Antibody Fv design against the YcgL domain-containing protein Metal_3596

The binder, an antibody Fv, covers a stretch of β-strands and the adjoining loops on Metal_3596, a YcgL domain-containing protein from Methylomicrobium. Aromatic and aliphatic side chains make up much of the strand surface, with charged and polar groups around them. Every structure and binding outcome described here is computed, and none is measured.

Target sequence: MHCFIYKSLQKQDLYLFLRNQDDFSCLPEALKASLGRMEFVFSLEVTPERKLASADPVSVINNLNERGYFLQLPPVLTKPATLQ

Starting Fv: VH: EVQLQQSGPELVQPGASVKISCKTSGYSYTDLVAHWVKQSHGKSLEWIGGIASYFGITSYKQSFKDKATLTVDKSSSTAYMELNSLTSEDSAVYYCATRNLRYWGQGTLVTVSA VL: DILLTQSPAILSVSPGERVSFSCRASQSISRSLHWFQQRINGSPRLLIEYSSSLKSGIPSRFSGSGSGTDFTLTINSVESEDIADYYCQQQYSPPMTFGSGTKLEIK

Predicted complex (target, then binder):
Amino acid sequence: MHCFIYKSLQKQDLYLFLRNQDDFSCLPEALKASLGRMEFVFSLEVTPERKLASADPVSVINNLNERGYFLQLPPVLTKPATLQ
Amino acid sequence: EVQLQQSGPELVQPGASVKISCKTSGYSYTDLVAHWVKQSHGKSLEWIGGIASYFGITSYKQSFKDKATLTVDKSSSTAYMELNSLTSEDSAVYYCATRNLRYWGQGTLVTVSA
Amino acid sequence: DILLTQSPAILSVSPGERVSFSCRASQSISRSLHWFQQRINGSPRLLIEYSSSLKSGIPSRFSGSGSGTDFTLTINSVESEDIADYYCQQQYSPPMTFGSGTKLEIK
Repeated sequence: MHCFIYKSLQKQDLYLFLRNQDDFSCLPEALKASLGRMEFVFSLEVTPERKLASADPVSVINNLNERGYFLQLPPVLTKPATLQ
Repeated sequence: EVQLQQSGPELVQPGASVKISCKTSGYSYTDLVAHWVKQSHGKSLEWIGGIASYFGITSYKQSFKDKATLTVDKSSSTAYMELNSLTSEDSAVYYCATRNLRYWGQGTLVTVSA
Repeated sequence: DILLTQSPAILSVSPGERVSFSCRASQSISRSLHWFQQRINGSPRLLIEYSSSLKSGIPSRFSGSGSGTDFTLTINSVESEDIADYYCQQQYSPPMTFGSGTKLEIK
């Protein structure tokens, strides 16, 4: 299936996969407000066999089909952020 | 301040392979996306594929899926494209470009001789 | 694949004239249409993102408009440095595709 990756300009290492390009209407309003400005990164074909560095491709596909988006949260921080 | 420096021109025989490098500077590792574009003499630009290094994701135009292999060396911020089984149809200038095609390398001329 | 048709193939104008470049998409691409300049022996250079957003550092004589299938790049007053090939490009649906280009010549 085809999807579109966006990055948050406000939150480090926060990425959003959308089923449809620029279709942020599928996001809950609180999430949309929390993400702030988003910038397009990359489009790709995702299949159950596709290797993703930090996500299960089947889970990504299921979320895109069910909700129209998949949110990839930043990894757990080992040290406190000093600028924000 | 973003700069992309590509490897020099290649003169190769049919059937050979070539690996073009694209070293980036002024560009964050988490934002490192490299696109590759072919331009044959007197012709338009053709997207080959792209790689999003943070995700380890690679995408190809269907016609290049068996021709090109894209990789990234994260430690050196260098993207690579390998072209295999070269024919005269592969003679072109090849560009690397950043996310959203905002910055481009200088191009690498590949010439496949008979 | 989304086909981008640019017309005309060649524009020949005098310095100071207003010139417009046309790009038509084979299907709606919303505003996901971008414009590039390529001077002789040079690399492509991004001018306009998302139909009308002028990239930082590009002279204000360049502007873009359009949505859906019909897009226009305009140079308000052509200068000699604007001699180049101009390409439209879409990122709405993979694969990314480019138009065949329009060559700008100065009389």

Binder residues are marked HC (heavy chain) or LC (light chain), and unmarked residues belong to the target. Numbering is sequential along each chain and follows no antibody scheme.

In the starting model, CDR-H2 lies against I5, Y15, F42 and L44, CDR-H1 pairs with K7, CDR-H3 pairs with E39, and CDR-L3 reaches Q21 and S43. Each variant is made from, and compared with, the best design so far, called the incumbent. Its mutations carry forward only if it becomes the new incumbent.

1. HC Y54D with LC Y50E replaces two tyrosines with acids. HC Y54 rests against Y15, while LC Y50 only grazes F40. Predicted affinity is lower. The variant cannot be placed reliably on the target, so lost aromatic packing is only a possible cause.

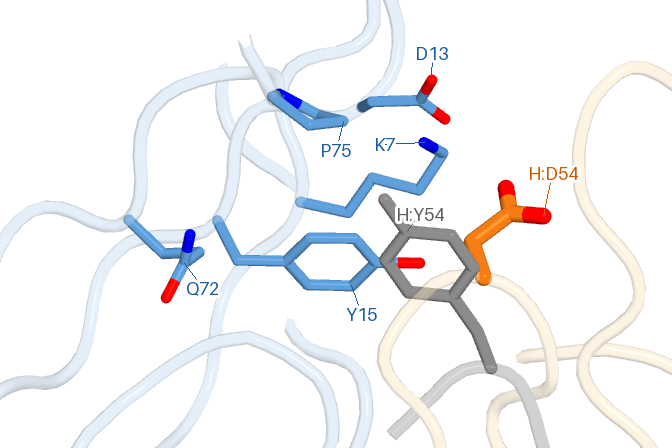
HC Y54D near K7, D13 and Y15, with the old side chain in gray, the new one in orange and target residues in blue. These views use one predicted model apiece and draw its polar contacts as dashes; the text goes by what most predictions agree on, which may be fewer bonds.

2. HC Y54R with LC Y92F changes the tyrosines lying against Y15 and Q21, respectively. The pair is predicted to boost binding and becomes the incumbent. HC R54 keeps the Y15 contact, reaches P75 and forms a salt bridge with D13, while LC F92 only brushes F4 and Q21. Arginine plausibly suits this spot because its long stem packs while its tip pairs with the acid, though neither mutation is tested alone.

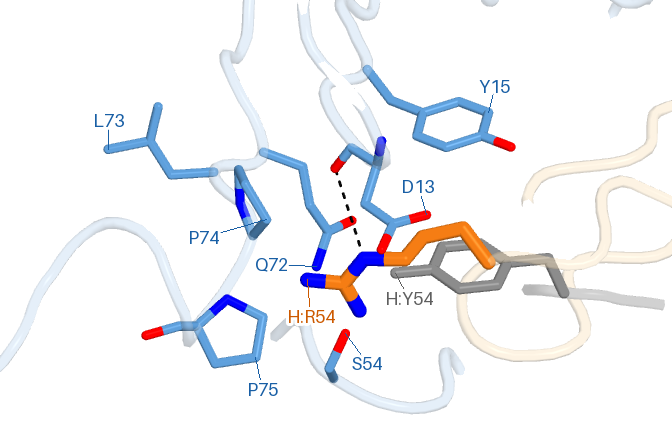
HC Y54R beside target D13, Y15 and P75.

3. HC T30S/R54Y alters a threonine that hydrogen bonds to Q12 and the arginine that contacts D13, Y15 and P75. Predicted affinity is much lower, and no dependable pose emerges. Tyrosine cannot form the D13 salt bridge, a likely cost, although HC T30S may contribute.

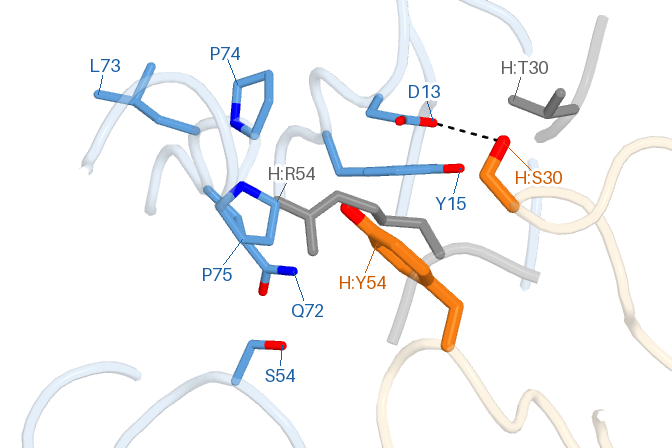
HC T30S/R54Y with target D13, Y15 and P75.

4. LC F92Y/P94S changes a phenylalanine in light contact with F4 and Q21 and a proline seated against target H2 and S43. The mutations are predicted to diminish binding. The modelled complex is too uncertain to show whether the added hydroxyl groups or a looser loop matter.

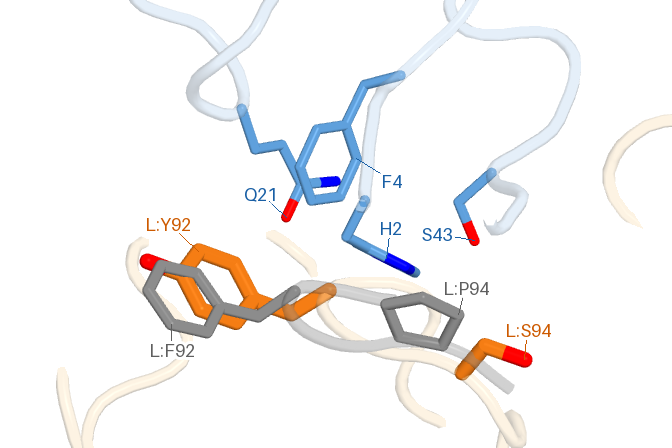
LC F92Y/P94S among target H2, F4, Q21 and S43.

5. HC F55L/R99K comes with LC Q91D/P94S. In the incumbent, HC F55 contacts S54 and Q72, HC R99 pairs with E39, LC Q91 leans on F40, and LC P94 meets target H2 and S43. Predicted affinity is lower. Without a trustworthy pose, the loss cannot be traced to any one mutation.

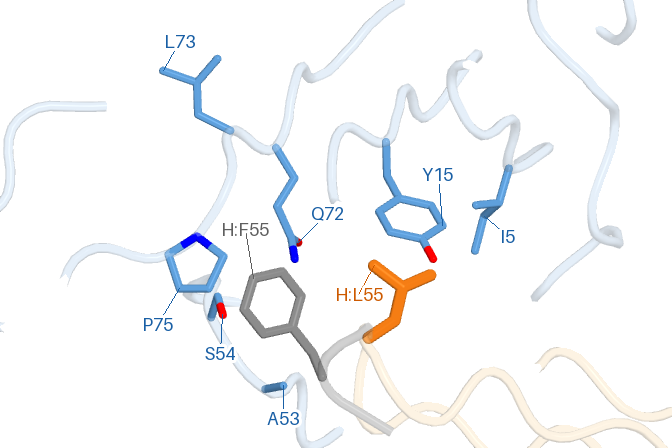
HC F55L near target I5, Y15, S54 and Q72.

6. HC T58I/R99Y replaces a threonine whose backbone hydrogen bonds to R50 and the arginine paired with E39. This is predicted to diminish binding sharply. The variant's placement is uncertain, but exchanging a flexible cation for a bulky ring beside E39 may be part of the cost.

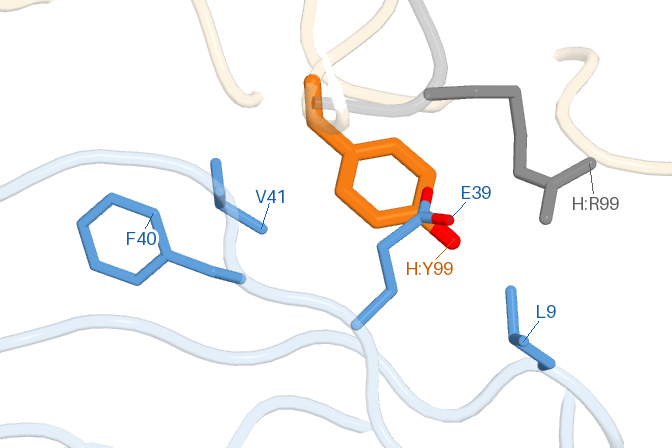
HC R99Y, laid onto the earlier design's pose, with target L9, E39, F40 and V41.

7. HC G50Q with LC Q91T changes a glycine at the edge of F42 and the glutamine against F40. Predicted affinity is far lower, with no reliable pose to inspect. Glutamine might crowd the space near F42, or branched threonine might fit poorly by F40.

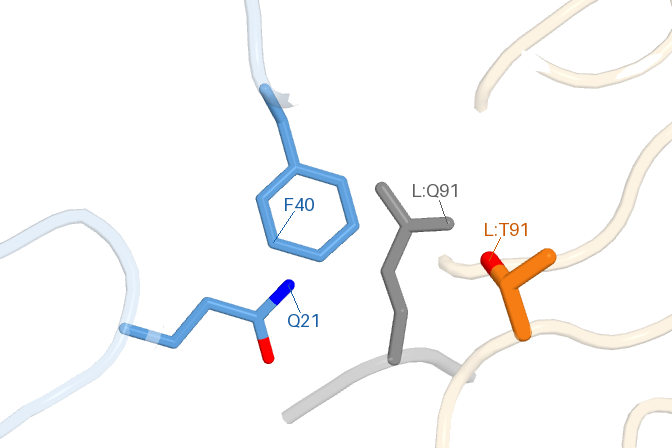
LC Q91T next to target Q21 and F40.

8. HC F55L accompanies LC R31N/S93G/P94S. HC F55 touches S54 and Q72, LC P94 touches target H2 and S43, and the other two residues have no stable contact. Predicted affinity is higher, and all four mutations carry forward. HC L55 settles against I5, Y15 and Q72 and makes a main-chain hydrogen bond with A53, while LC G93 and LC S94 only skim the target. Leucine may fit this hydrophobic patch well. However, HC F55L and LC P94S also occur in variant 5, so the accompanying mutations evidently matter.

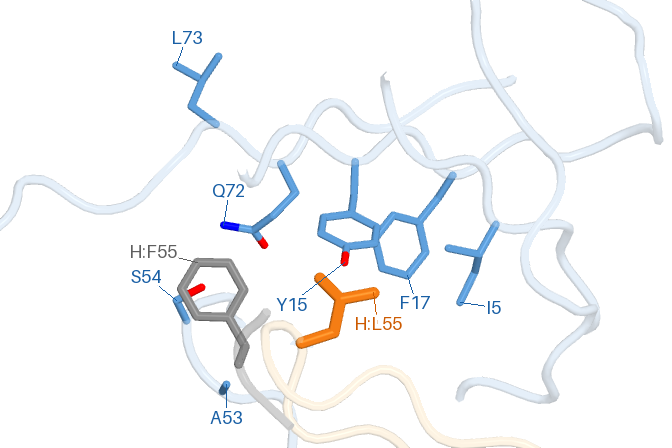
HC F55L among target I5, Y15, F17, A53 and Q72.

9. HC T30I/S59F replaces a threonine hydrogen bonded to Q12 and D13 and a serine against F42. The variant has lower predicted affinity. HC F59 reaches both F42 and L44, but HC I30 loses the hydrogen bonds and HC L55 leaves I5. These losses may outweigh the added hydrophobic contact.

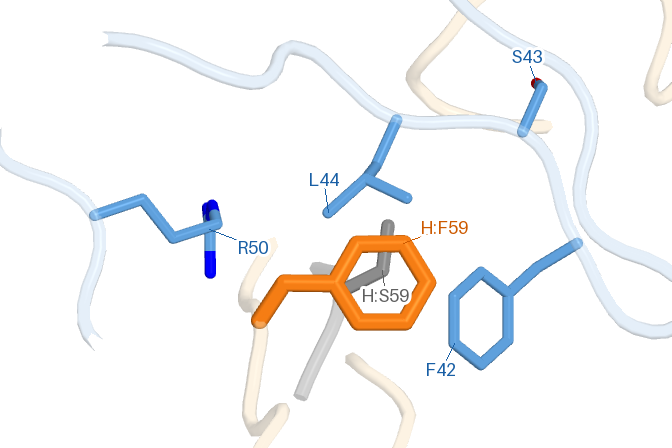
HC S59F with target F42, S43, L44 and R50.

10. LC Q91N/M96L shortens a glutamine that contacts F40 and bonds to Q21 through its backbone, and replaces a methionine that grazes F40, V41 and F42. The change is predicted to boost binding, making this variant the incumbent. LC L96 now sits against F40, while LC N91 touches the target only lightly. HC V33 also gains contact with K7 and Y15. Compact leucine may support F40 better than flexible methionine, but the two mutations are not separated.

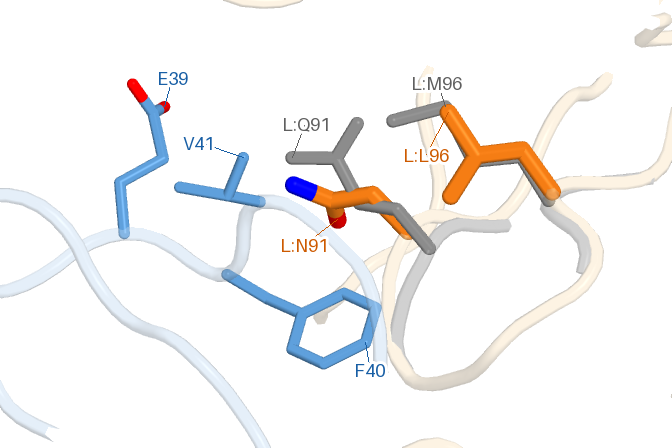
LC Q91N/M96L by target E39, F40 and V41, with the old binder laid onto the new pose.

11. HC A52L/T58Y enlarges an alanine just touching Y15 and F42 and the threonine whose backbone bonds to R50. Predicted affinity is much lower. The R50 bond survives and HC L52 presses against Y15, but HC D31 and HC V33 both lose their packing there. The leucine may be displacing CDR-H1 from the ring.

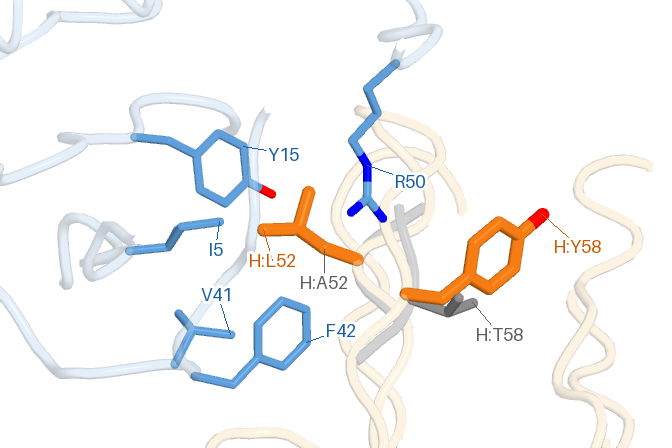
HC A52L/T58Y near target Y15, F42 and R50.

12. HC R102K with LC S51A changes an arginine salt bridged to E39 and a serine with no stable target contact. Together they are predicted to diminish binding. HC K102 does not hold E39, although HC R99 picks up a bridge to it, and LC A51 stays out of contact. Positive charge alone seems insufficient at HC 102, perhaps because lysine lacks arginine's reach and forked hydrogen bonding.

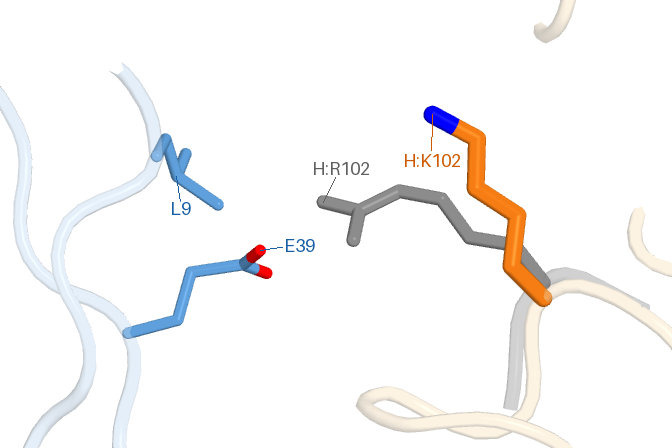
HC R102K beside target L9 and E39.

13. HC S28N/R54N/R102K comes with LC F92N. HC S28 makes no lasting contact, the two arginines pair with D13 and E39, and LC F92 lies against Q21 and D22. Predicted affinity is far lower. No credible pose results, but removing both arginines from their acidic partners is a reasonable suspect.

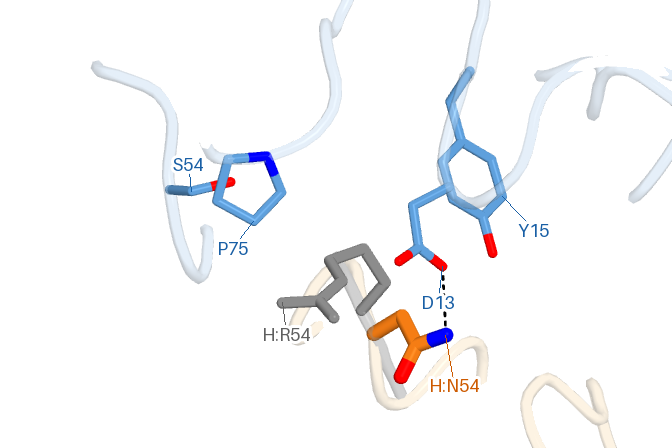
HC R54N with target D13, Y15, S54 and P75.

14. HC Y29W/R54K/R102F with LC S30T changes the same arginines, a tyrosine without stable contact and a serine grazing D22. The set is predicted to diminish binding. HC K54 keeps the D13 bridge and Y15 contact but misses P75, HC F102 leaves E39, and HC D31 loses its bridge to K7. Weaker charge pairing probably contributes.

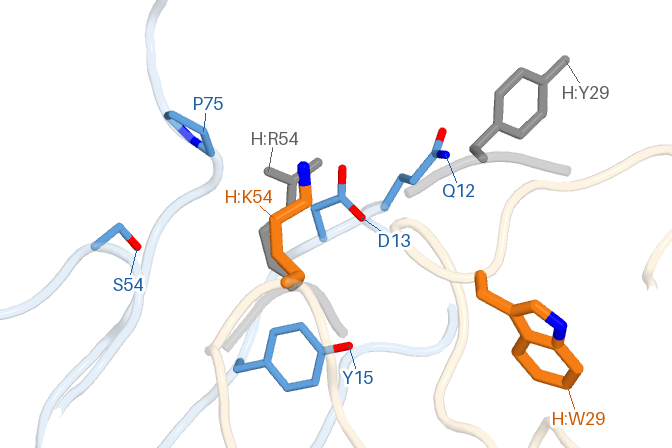
HC Y29W/R54K near target Q12, D13, Y15 and P75.

15. HC A34I/T58Y replaces an alanine with no steady hold on the target and the threonine bonded to R50. Predicted affinity is lower. HC Y58 retains the backbone bond and HC I34 adds no contact, while HC V33 loses K7 and Y15 and HC R99 approaches the like-charged K7. Added bulk may shift the loops indirectly. HC T58Y is shared with variant 11 but is never tested alone.

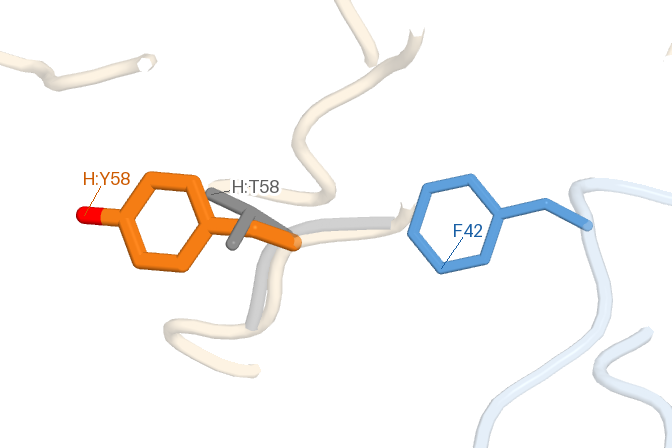
HC T58Y with target F42.

16. HC I51N/R54K/R102Y accompanies LC F92W. HC I51 skims F42, the arginines pair with D13 and E39, and LC F92 contacts Q21 and D22. These mutations are predicted to diminish binding greatly. HC K54 still bridges to D13 but lacks P75, HC Y102 loses E39, and LC W92 keeps only its packing with Q21. Beyond these losses, polar HC N51 may unsettle the base of CDR-H2.

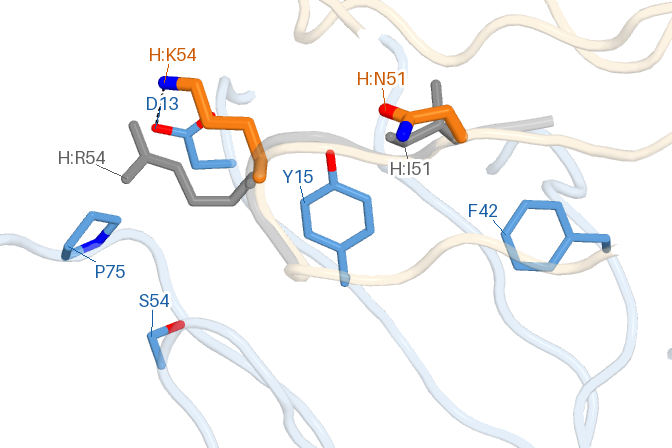
HC I51N/R54K with target D13, Y15, F42 and P75.

17. HC T30S/R54S/R102Q with LC S30G shortens both acid-pairing arginines, along with a threonine brushing D13 and a serine brushing D22. Predicted affinity is lower. HC S54 only skims its surroundings, and HC Q102 and LC G30 have no stable contact. Losing both salt bridges is the likely cost, though the contacts do not explain why the drop is smaller than in variant 16.

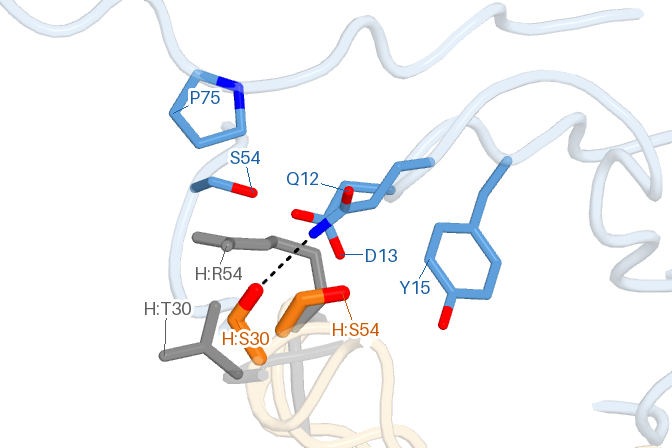
HC T30S/R54S near target Q12, D13 and Y15.

18. HC L55A with LC Y50F trims a leucine nestled among I5, Y15 and F17, and removes the hydroxyl from a tyrosine that contacts R37 and hydrogen bonds to E39. Predicted affinity is much lower. HC A55 keeps Y15 and the main-chain bond to A53 but loses I5 and F17. LC F50 still touches E39, without the hydrogen bond or the R37 contact. Either the underfilled hydrophobic patch or the missing polar bond could be responsible, or both.

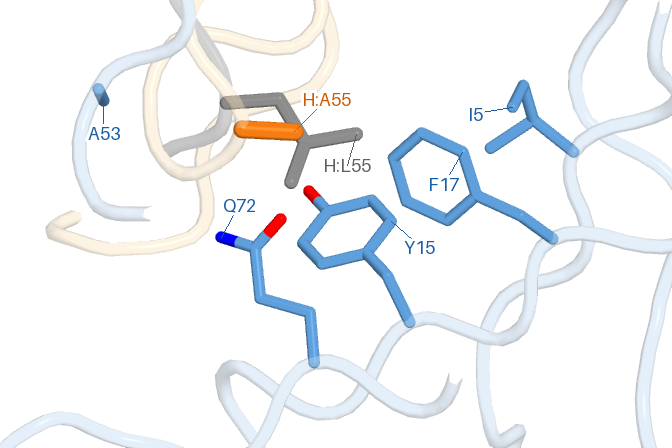
HC L55A among target I5, Y15, F17 and A53.

The best design overall is variant 10, which carries HC Y54R/F55L and LC R31N/Q91N/Y92F/S93G/P94S/M96L. Its predicted affinity is much higher than that of the starting Fv, and its interface is modelled with moderate confidence.

Final Fv: VH: EVQLQQSGPELVQPGASVKISCKTSGYSYTDLVAHWVKQSHGKSLEWIGGIASRLGITSYKQSFKDKATLTVDKSSSTAYMELNSLTSEDSAVYYCATRNLRYWGQGTLVTVSA VL: DILLTQSPAILSVSPGERVSFSCRASQSISNSLHWFQQRINGSPRLLIEYSSSLKSGIPSRFSGSGSGTDFTLTINSVESEDIADYYCQQNFGSPLTFGSGTKLEIK

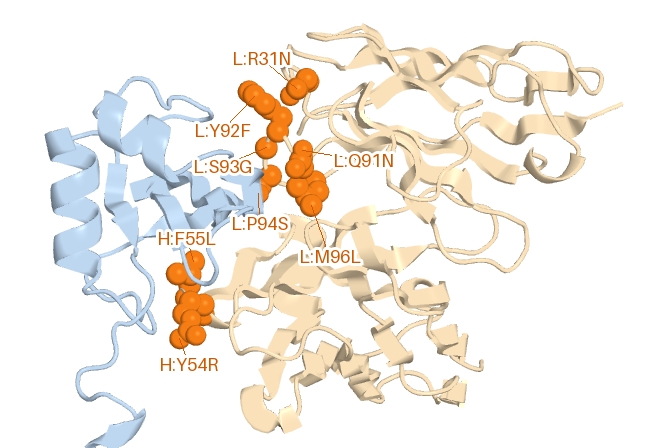
The whole final complex, with the target in pale blue, the binder in pale orange and side chains that differ from the start as orange spheres.

The predictions favor a binder that covers the target's hydrophobic strands with medium-sized aliphatic side chains. HC L55 fits against I5, Y15 and F17, HC I57 against F42 and L44, HC V33 against K7 and Y15, and LC L96 against F40. Framework residue HC W47 adds to the cover on F42, and the CDR-H2 backbone hydrogen bonds to R50 and A53.

Around that patch, the predictions favor matched charges and hydrogen bonds: arginine at HC 54 for D13, Y15 and P75, arginine at HC 102 for E39, and aspartate at HC 31 for K7. HC N100 and the hydroxyl of LC Y50 also bond to E39, while LC F92 meets Q21 and D22 and LC S94 bonds to S43.

They disfavor replacing either arginine, even with lysine, shrinking HC 55 to alanine while removing the LC Y50 hydroxyl, and adding bulk at HC 50, HC 52, HC 58 or HC 59. Every variant combines several mutations, so each of these positional preferences remains an inference.